# Reading a nanobody interface on a putative quinol monooxygenase

The target is a putative quinol monooxygenase from Microbacteriaceae, and the sequence used may be one domain of it. The binding site spans a helical surface, a loop and the strand that follows.

Target sequence: MTYLLINKLTTQPGKRDEVTQILLTSGAAFDDQEACLMSLVSHDTNEDDVVWVQDVWTDRAAHERAMADPRMQEYVRAAIPLLAGMPEQHEIVVAGGKIPFDLG

Starting nanobody (VHH) sequence: EVQLVESGGGLVQTGGSLRLSCTASGSILNFYARGWYRQVPGTQYELVAGIYLGNIDFYEDSVKGRFTISRDNAKNTLYLQMNSLKPEDTGMYYCAGRERGKSKESWGQGTQVTVSS

Predicted complex (target, then binder):
């Protein structure tokens, strides 16, 4: 089943851009990962220290394998200490929808 | 509801060591993040160290090399070994966790760590 993760990351004051760059760099490093169907890094419009991350995976096991990769773990290990709290993660099964859009 | 209980705080001199324990009242299998916050009164909570997704241990910069996370999953217990303690490590230490399917972090009651000069 197609698997959507929504993460809300609250950063330490002034750290949102640094966290964003780590997240975008890790996404680019795994751009050829066929099991990751979409990854979006977004800034909250109302809260200056909040980053939203939305990842779509072919299945939950694919996400678990990606998180076991030492290269991905290094990005995660670099990002978490810049947060004000632990990531808030929402795990959702995709029931359907439109084809993913091209962000260009 | 899984409850988190801290122990192991106390008074110690600069350079000393303490080991904090956080025991869950039930299975920790549903936790995707567990860790420690600390607070000096009048300041914001600081995320100190923890484990993300079961195997990614992390540390804030000021404690790297001095603090070590470990766990005994059979006992549902997370440990924080604190070595080379400094007066700026003084604070109330809280164990916290995020469970799948719940929006709020679970927090313990806190344990006081006081590092004297």
């Amino acid at each position: 089943m197609t698997y959507l993760l929504i993460n809300k990351l609250t950063t330490q004051p002034g750290k949102r851009d640094e966290v964003t760059q780590i997240l975008l760099t890790s996404g680019a490093a795994f751009d050829d990962q066929e099991a990751c169907l979409m990854s979006l890094v977004s800034h909250d419009t109302n809260e200056d220290d909040v980053v939203w991350v939305q990842d779509v995976w072919t299945d939950r096991a694919a996400h678990e394998r990606a998180m076991a990769d030492p290269r991905m773990q290094e990005y995660v290990r670099a990002a978490i200490p810049l947060l004000a709290g632990m990531p808030e993660q929402h795990e959702i099964v995709v029931a359907g929808g439109k084809i993913p859009f091209d962000l260009g | 509801e899984v409850q988190l209980v801290e122990s192991g705080g106390g008074l110690v001199q600069t350079g000393g060591s303490l080991r904090l324990s956080c025991t869950a009242s039930g299975s920790i299998l549903n936790f995707y993040a567990r860790g420690w916050y600390r607070q000096v009164p009048g300041t914001q909570y600081e995320l100190v160290a923890g484990i993300y997704l079961g195997n990614i241990d992390f540390y804030e910069d000021s404690v790297k090399g001095r603090f070590t996370i470990s766990r005994d999953n059979a006992k549902n217990t997370l440990y924080l070994q604190m070595n080379s303690l400094k007066p700026e490590d003084t604070g109330m230490y809280y164990c916290a966790g995020r469970e799948r399917g719940k929006s709020k972090e679970s927090w313990g009651q806190g344990t006081q760590v006081t590092v004297s000069s």

All structures and binding outcomes here are computed predictions, not measurements. Numbering runs sequentially along each chain and follows no antibody scheme.

At the start, the binder's CDR2 covers the target's helical residues Met67, Gln73, Val76, Arg77 and Ile80. CDR1, CDR3 and part of the framework meet the target's loop and strand, from Gly85 to Glu91. Each variant is built on, and compared with, the best design so far, called the incumbent. Mutated residues always belong to the binder.

## 1. L53F + I56V

In CDR2, Leu53 rests on target Met67, and Ile56 on target Gln73, Val76 and Arg77. Following these mutations, the nanobody is predicted to bind more weakly, so the starting design stays.

Phe53 adds target Val76 and Val56 keeps its neighbours, but the binder's framework loses contact with target Gly85 and a hydrogen bond to the Met86 backbone. These contacts do not clearly explain the loss.

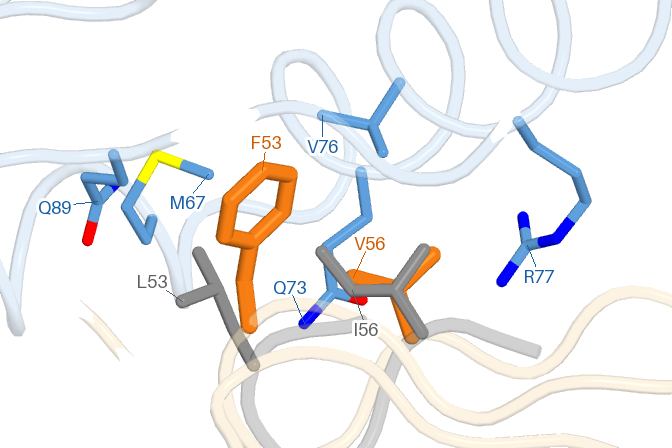
L53F + I56V near target Met67, Gln73, Val76 and Arg77, with old side chains gray, new ones orange and target residues blue. Each close-up shows one of several predicted models, with close polar atoms joined by dashes; a bond that most other predictions lack is treated as absent in the text.

## 2. I56V + D57K

Ile56 lies against target Gln73, Val76 and Arg77, and Asp57 hydrogen-bonds to that arginine through its backbone. The predicted binding call is a large loss, and neither mutation is kept.

Both positions retain their contacts. However, Lys57 puts a positive charge near the target's arginine, so repulsion is a plausible cause.

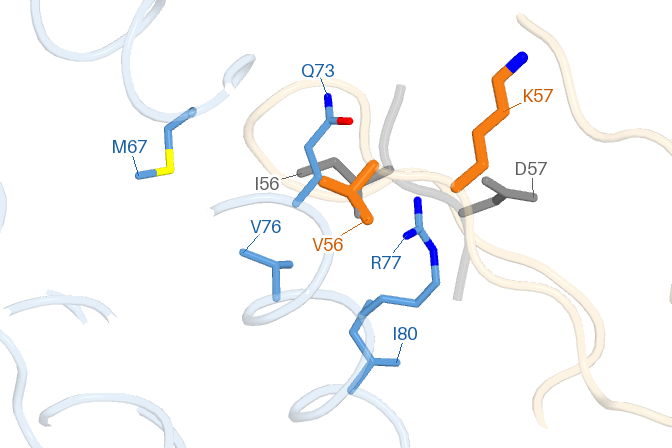
I56V + D57K beside target Gln73, Val76 and Arg77.

## 3. I56V + K102E

The same shortening of Ile56 on the helical surface now accompanies a charge reversal at CDR3 Lys102, which has no stable target contact. What this variant does to predicted binding is reduce it sharply, and it is dropped.

The nanobody cannot be placed reliably on the target, so there are no contacts to interpret.

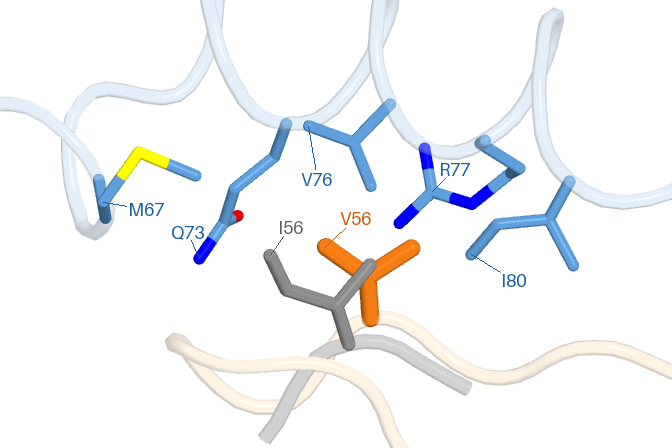
I56V with target Gln73, Val76 and Arg77.

## 4. R100I + S103P

In CDR3, Arg100 forms a salt bridge with target Glu91 while lying near the like-charged target Arg60. Ser103 grazes target Glu88. When it comes to this pair, predicted binding gets much worse, and the incumbent stands.

Ile100 touches Glu91 without pairing with its charge, and Pro103 still only grazes Glu88. A hydrophobic group beside a carboxylate may be costly, as may proline's restriction of the loop.

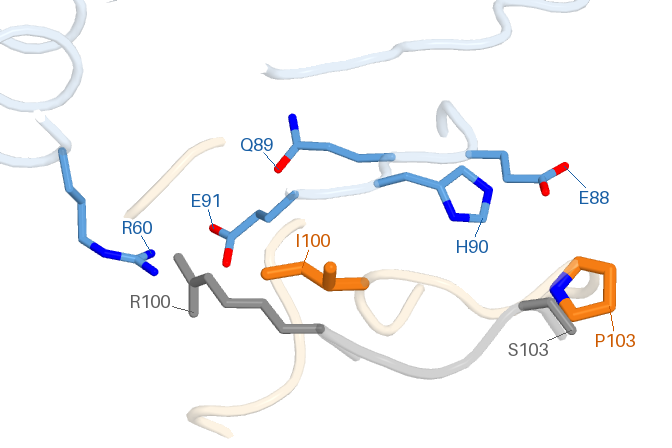
R100I + S103P near target Arg60, Glu88 and Glu91.

## 5. Y32A + L53F

CDR1 Tyr32 lies on target Gln89 and hydrogen-bonds to its backbone, while Leu53 touches target Met67. Following these mutations, the nanobody is predicted to bind more strongly, and this variant becomes the incumbent.

Ala32 still touches Gln89, and Phe53 spreads across target Met67, Val76, Pro87 and Gln89. The ring reaches further than in variant 1, perhaps because removing the tyrosine makes room. The same framework contacts disappear in both variants, so they seem dispensable.

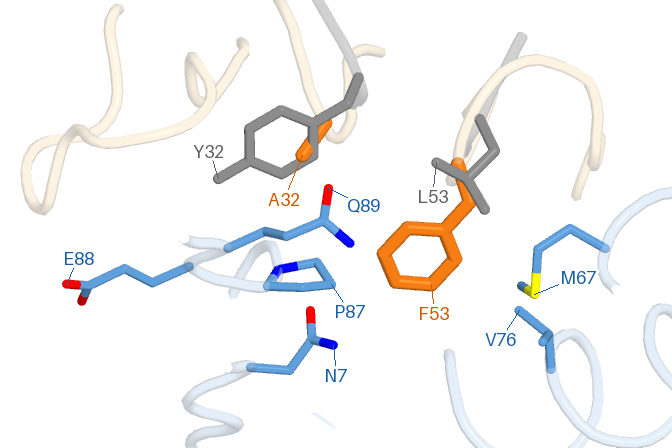
Y32A + L53F among target Met67, Val76, Pro87 and Gln89.

## 6. I56N + E105M

Ile56 sits on the helical surface, and in the new incumbent CDR3 Glu105 hydrogen-bonds to the backbone of target Met86. The computed binding call is a large loss, so the pair is discarded.

Asn56 bonds to target Gln73 and touches Val76, which binder Phe53 no longer reaches. Met105 rests on Met86 without the hydrogen bond. Poorer hydrophobic cover of the helix or the missing bond could be responsible.

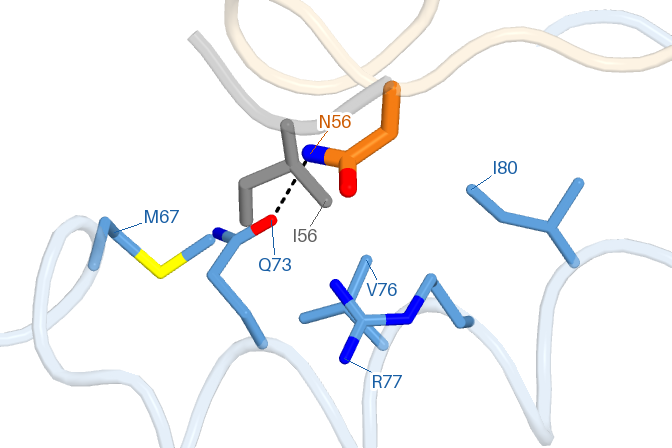
I56N facing target Gln73, Val76 and Arg77.

## 7. G35R + I56V

Gly35 in CDR1 makes only glancing contact with target Met86, and Ile56 meets target Gln73, Val76 and Arg77. Relative to the incumbent, this variant greatly reduces predicted binding and is set aside.

No dependable binding arrangement emerges. One possibility is that a long, charged arginine cannot fit where glycine sits beside the methionine.

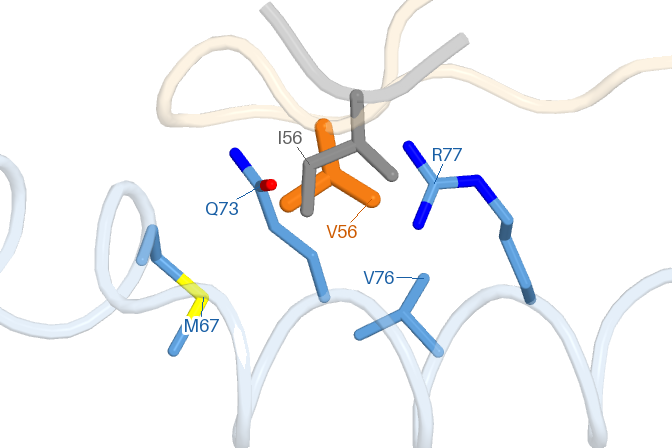
I56V alongside target Met67, Gln73, Val76 and Arg77.

## 8. F58Y + G101N

CDR2 Phe58 covers target Arg77, Ile80 and Pro81. CDR3 Gly101 pairs backbone to backbone with target Gln89. With these mutations, predicted binding gets better, and both are carried forward.

Tyr58 stays on Ile80 and Pro81. Asn101 preserves the backbone pairing and adds a hydrogen bond to the backbone of target Glu91, while binder Ser103 bonds to target Glu88. Fuller hydrogen bonding along the strand is a likely benefit, though the tyrosine may also contribute.

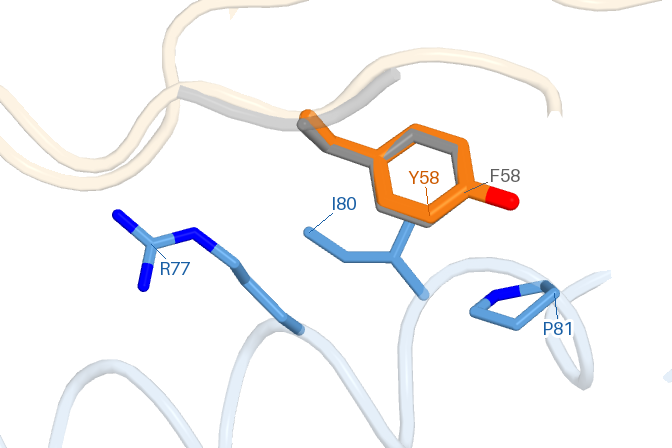
F58Y against target Arg77, Ile80 and Pro81.

## 9. Y58F + R100Q + E105N

Tyr58 rests on target Ile80 and Pro81, Arg100 pairs with target Glu91, and Glu105 bonds to the target's Met86 backbone. Following these mutations, the nanobody is expected to bind more weakly, and the incumbent remains.

Phe58 keeps the ring contacts. Gln100 bonds to target Gln89 and touches Glu91 without a salt bridge, while Asn105 scarcely reaches Met86. A looser hold on the target's loop may matter, but the three effects cannot be separated.

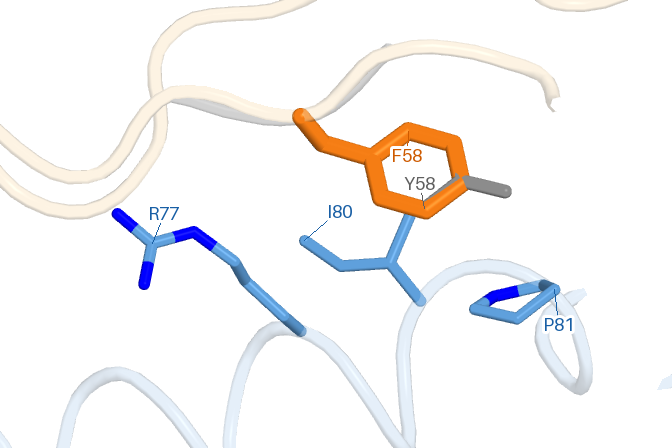
Y58F next to target Arg77, Ile80 and Pro81.

## 10. D57E + R98F

Asp57 now holds target Arg77 by a salt bridge as well as a backbone hydrogen bond. CDR3 Arg98 lies along target Met86 and Glu88 and bonds to the backbone of Met86 and Pro87. The predicted binding call is essentially no change, so the incumbent is retained.

Glu57 keeps only the backbone bond, and Phe98 covers Met86, Pro87 and Glu88. Aromatic packing may compensate for the lost polar contacts.

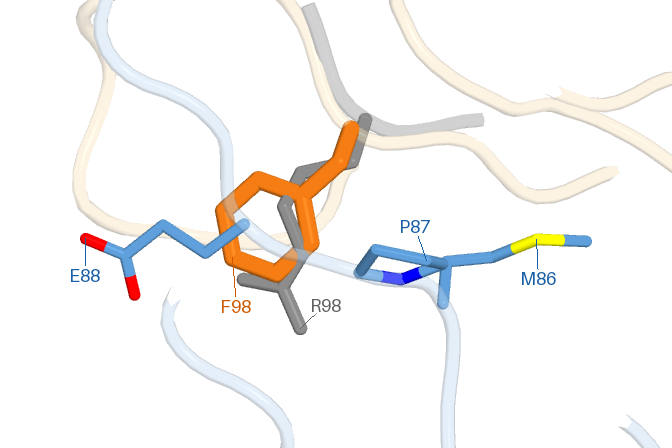
R98F over target Met86, Pro87 and Glu88.

## 11. R34I + N55S + I56V

CDR1 Arg34 brushes target Met86, CDR2 Asn55 has no lasting target contact, and Ile56 meets target Gln73, Val76 and Arg77. What this variant does to predicted binding is improve it, making it the incumbent.

Ser55 hydrogen-bonds to the backbone of target Met67, Val56 keeps the helix contacts, and Ile34 has no regular target partner. Binder Glu105 and Trp107 settle against Met86. The new bond and packing could explain the gain. Valine at 56 is evidently acceptable here, which suggests that its companions mattered in the earlier losses.

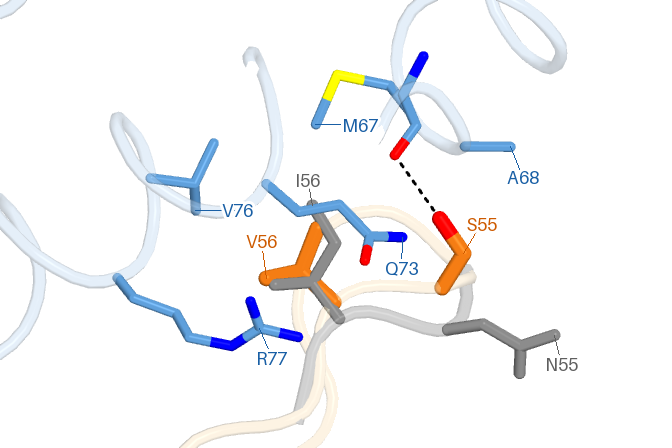
N55S + I56V near target Met67, Gln73, Val76 and Arg77.

## 12. Y58D + N101D

Tyr58 covers target Arg77, Ile80 and Pro81, and Asn101 bonds to the backbone of target Gln89 and Glu91. When it comes to these aspartates, modelled binding gets far worse, and neither is kept.

Asp101 preserves those bonds, but Asp58 touches only Ile80. Losing the ring probably costs packing. An extra negative charge near target Glu88 and Glu91 may also hurt, and binder Ser103 loses its bond to Glu88.

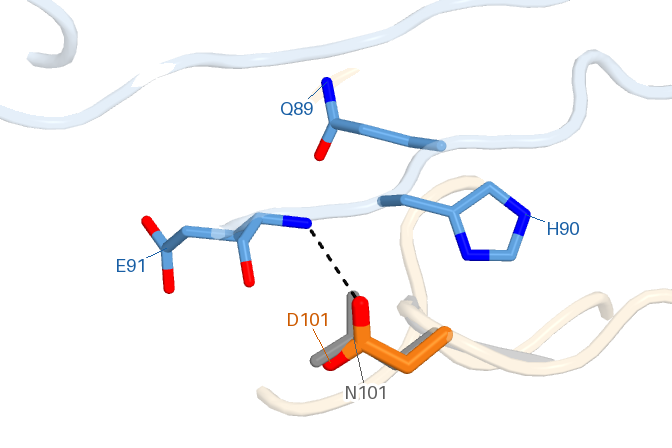
N101D along target Gln89, His90 and Glu91.

## 13. G97Y + E105D

In CDR3, Gly97 lightly contacts target Met86, and Glu105 lies against it. Following these mutations, the nanobody is predicted to bind more weakly, leaving the incumbent in place.

Tyr97 adds little contact despite its size, and Asp105 still touches Met86. Binder Tyr37 and Trp107 leave that methionine, and Arg98 loses its bond to the methionine's backbone. The added bulk may disturb this cluster.

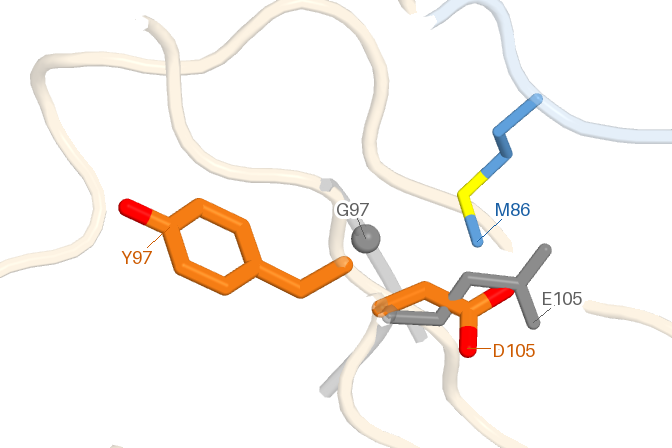
G97Y + E105D around target Met86.

## 14. D57P + N101F

Asp57 makes its salt bridge and backbone bond to target Arg77, while Asn101 bonds to the target's strand. The computed binding call is a loss, and the incumbent stays.

Pro57 keeps the backbone bond but cannot form the salt bridge. Phe101 still pairs with target Gln89 and lies on His90 and Glu91, but gives up the bond to the Glu91 backbone. The added packing apparently fails to repay the lost polar interactions.

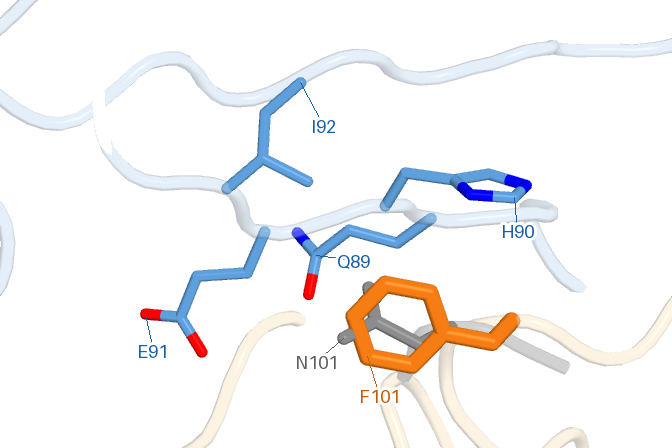
N101F beside target Gln89, His90 and Glu91.

## 15. Y52H + S103Y

CDR2 Tyr52 spans target Ile80 and Pro87, and Ser103 hydrogen-bonds to target Glu88. Relative to the incumbent, this variant reduces predicted binding and is not adopted.

His52 keeps the same partners, while Tyr103 exchanges the hydrogen bond for contact with target Glu88 and His90. A smaller, more polar ring at 52 may suit its hydrophobic neighbours less well, or the serine's bond may be missed.

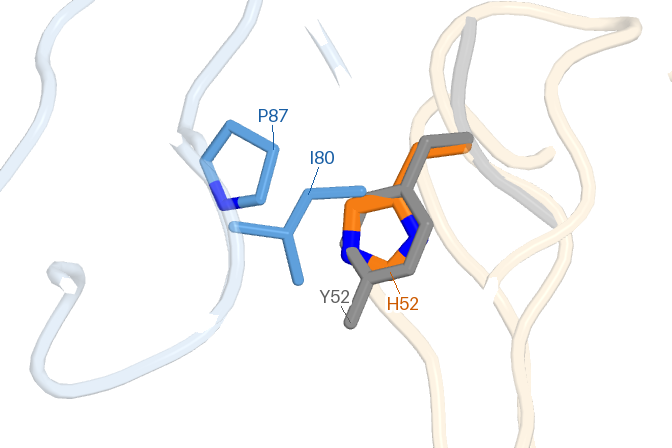
Y52H with target Ile80 and Pro87.

## 16. S55K + V56D + E105S

Ser55 bonds to the backbone of target Met67, Val56 meets target Gln73, Val76 and Arg77, and Glu105 rests on target Met86. With these three mutations, predicted binding gets much worse, and the variant is dropped.

Lys55 and Ser105 make no consistent target contact. Asp56 bonds to Gln73 but leaves Arg77, and binder Asp57 loses its salt bridge. Placing a carboxylate against hydrophobic Val76 is probably costly, and packing around Met86 also thins.

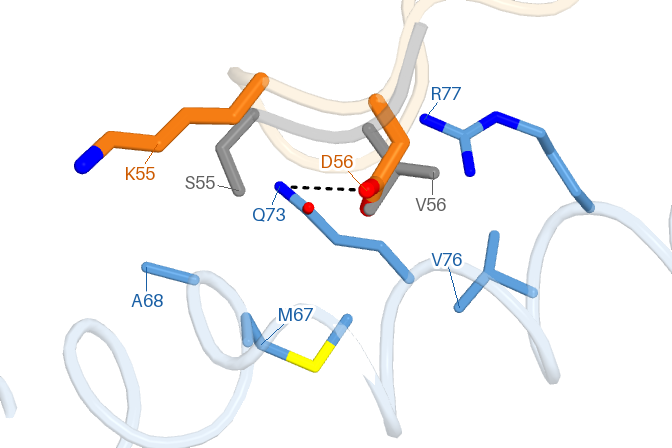
S55K + V56D facing target Met67, Gln73, Val76 and Arg77.

## 17. S55K + R100Q

Ser55 bonds to the target's Met67 backbone. Arg100 lies along target Gln89 and Glu91 and forms a salt bridge with the latter. Following these mutations, the nanobody is predicted to bind about as strongly as before, so the incumbent remains.

Lys55 now rests on Met67 and bonds through its backbone to target Gln73. Gln100 bonds to Gln89 and touches Glu91. These replacements may offset what is lost, which points toward V56D or E105S as the larger problem in variant 16.

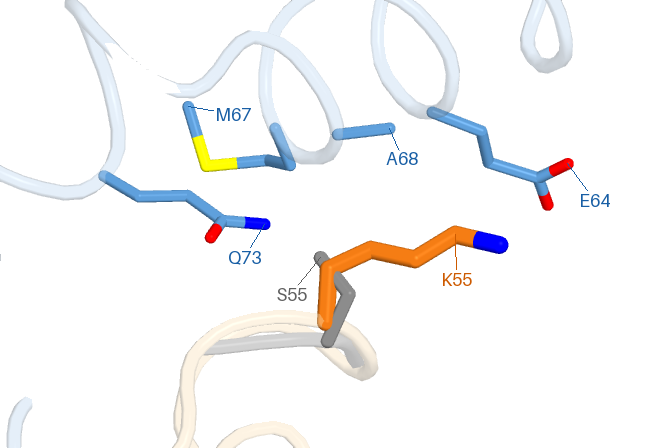
S55K near target Glu64, Met67, Ala68 and Gln73.

## What this target wants from a binder

The best design overall is variant 11, which carries Y32A + R34I + L53F + N55S + I56V + F58Y + G101N. It is predicted to bind far better than the start, and its interface is modelled with confidence.

Final sequence: EVQLVESGGGLVQTGGSLRLSCTASGSILNFAAIGWYRQVPGTQYELVAGIYFGSVDYYEDSVKGRFTISRDNAKNTLYLQMNSLKPEDTGMYYCAGRERNKSKESWGQGTQVTVSS

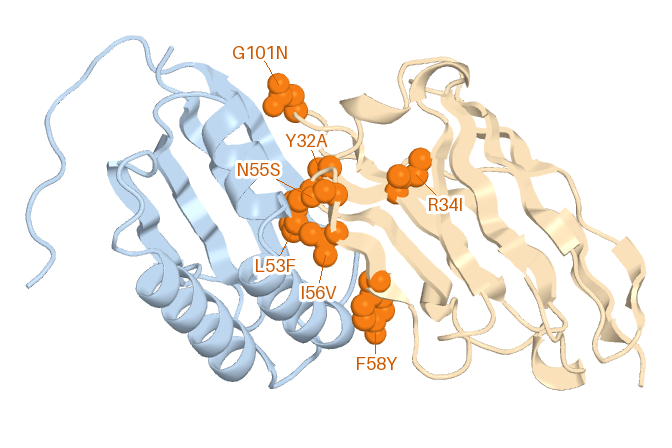
The final complex, with the target pale blue, the binder pale orange and side chains that differ from the start as orange spheres.

Because every variant combines mutations, preferences at single positions are inferences. On the target's helical surface, the predictions favor aromatic and hydrophobic cover from binder Tyr52, Phe53, Val56 and Tyr58, with a small residue at 32 accompanying Phe53. Binder Ser55 and Asp57 add polar links to the target's Met67 backbone and Arg77.

Along the target's strand, they favor hydrogen bonding from binder Asn101 and Ser103, and a long polar residue at 100, where the salt bridge appears replaceable. Target Met86 is best surrounded by binder Tyr37, Arg98, Glu105 and Trp107, although phenylalanine seems tolerated at 98.

In the binder, the predictions argue against polar residues at 56, lysine or proline at 57, losing the ring at 58, and bulky replacements for Gly35 or Gly97. Every variant that replaces Glu105 is also predicted to bind more weakly, so that glutamate is worth keeping.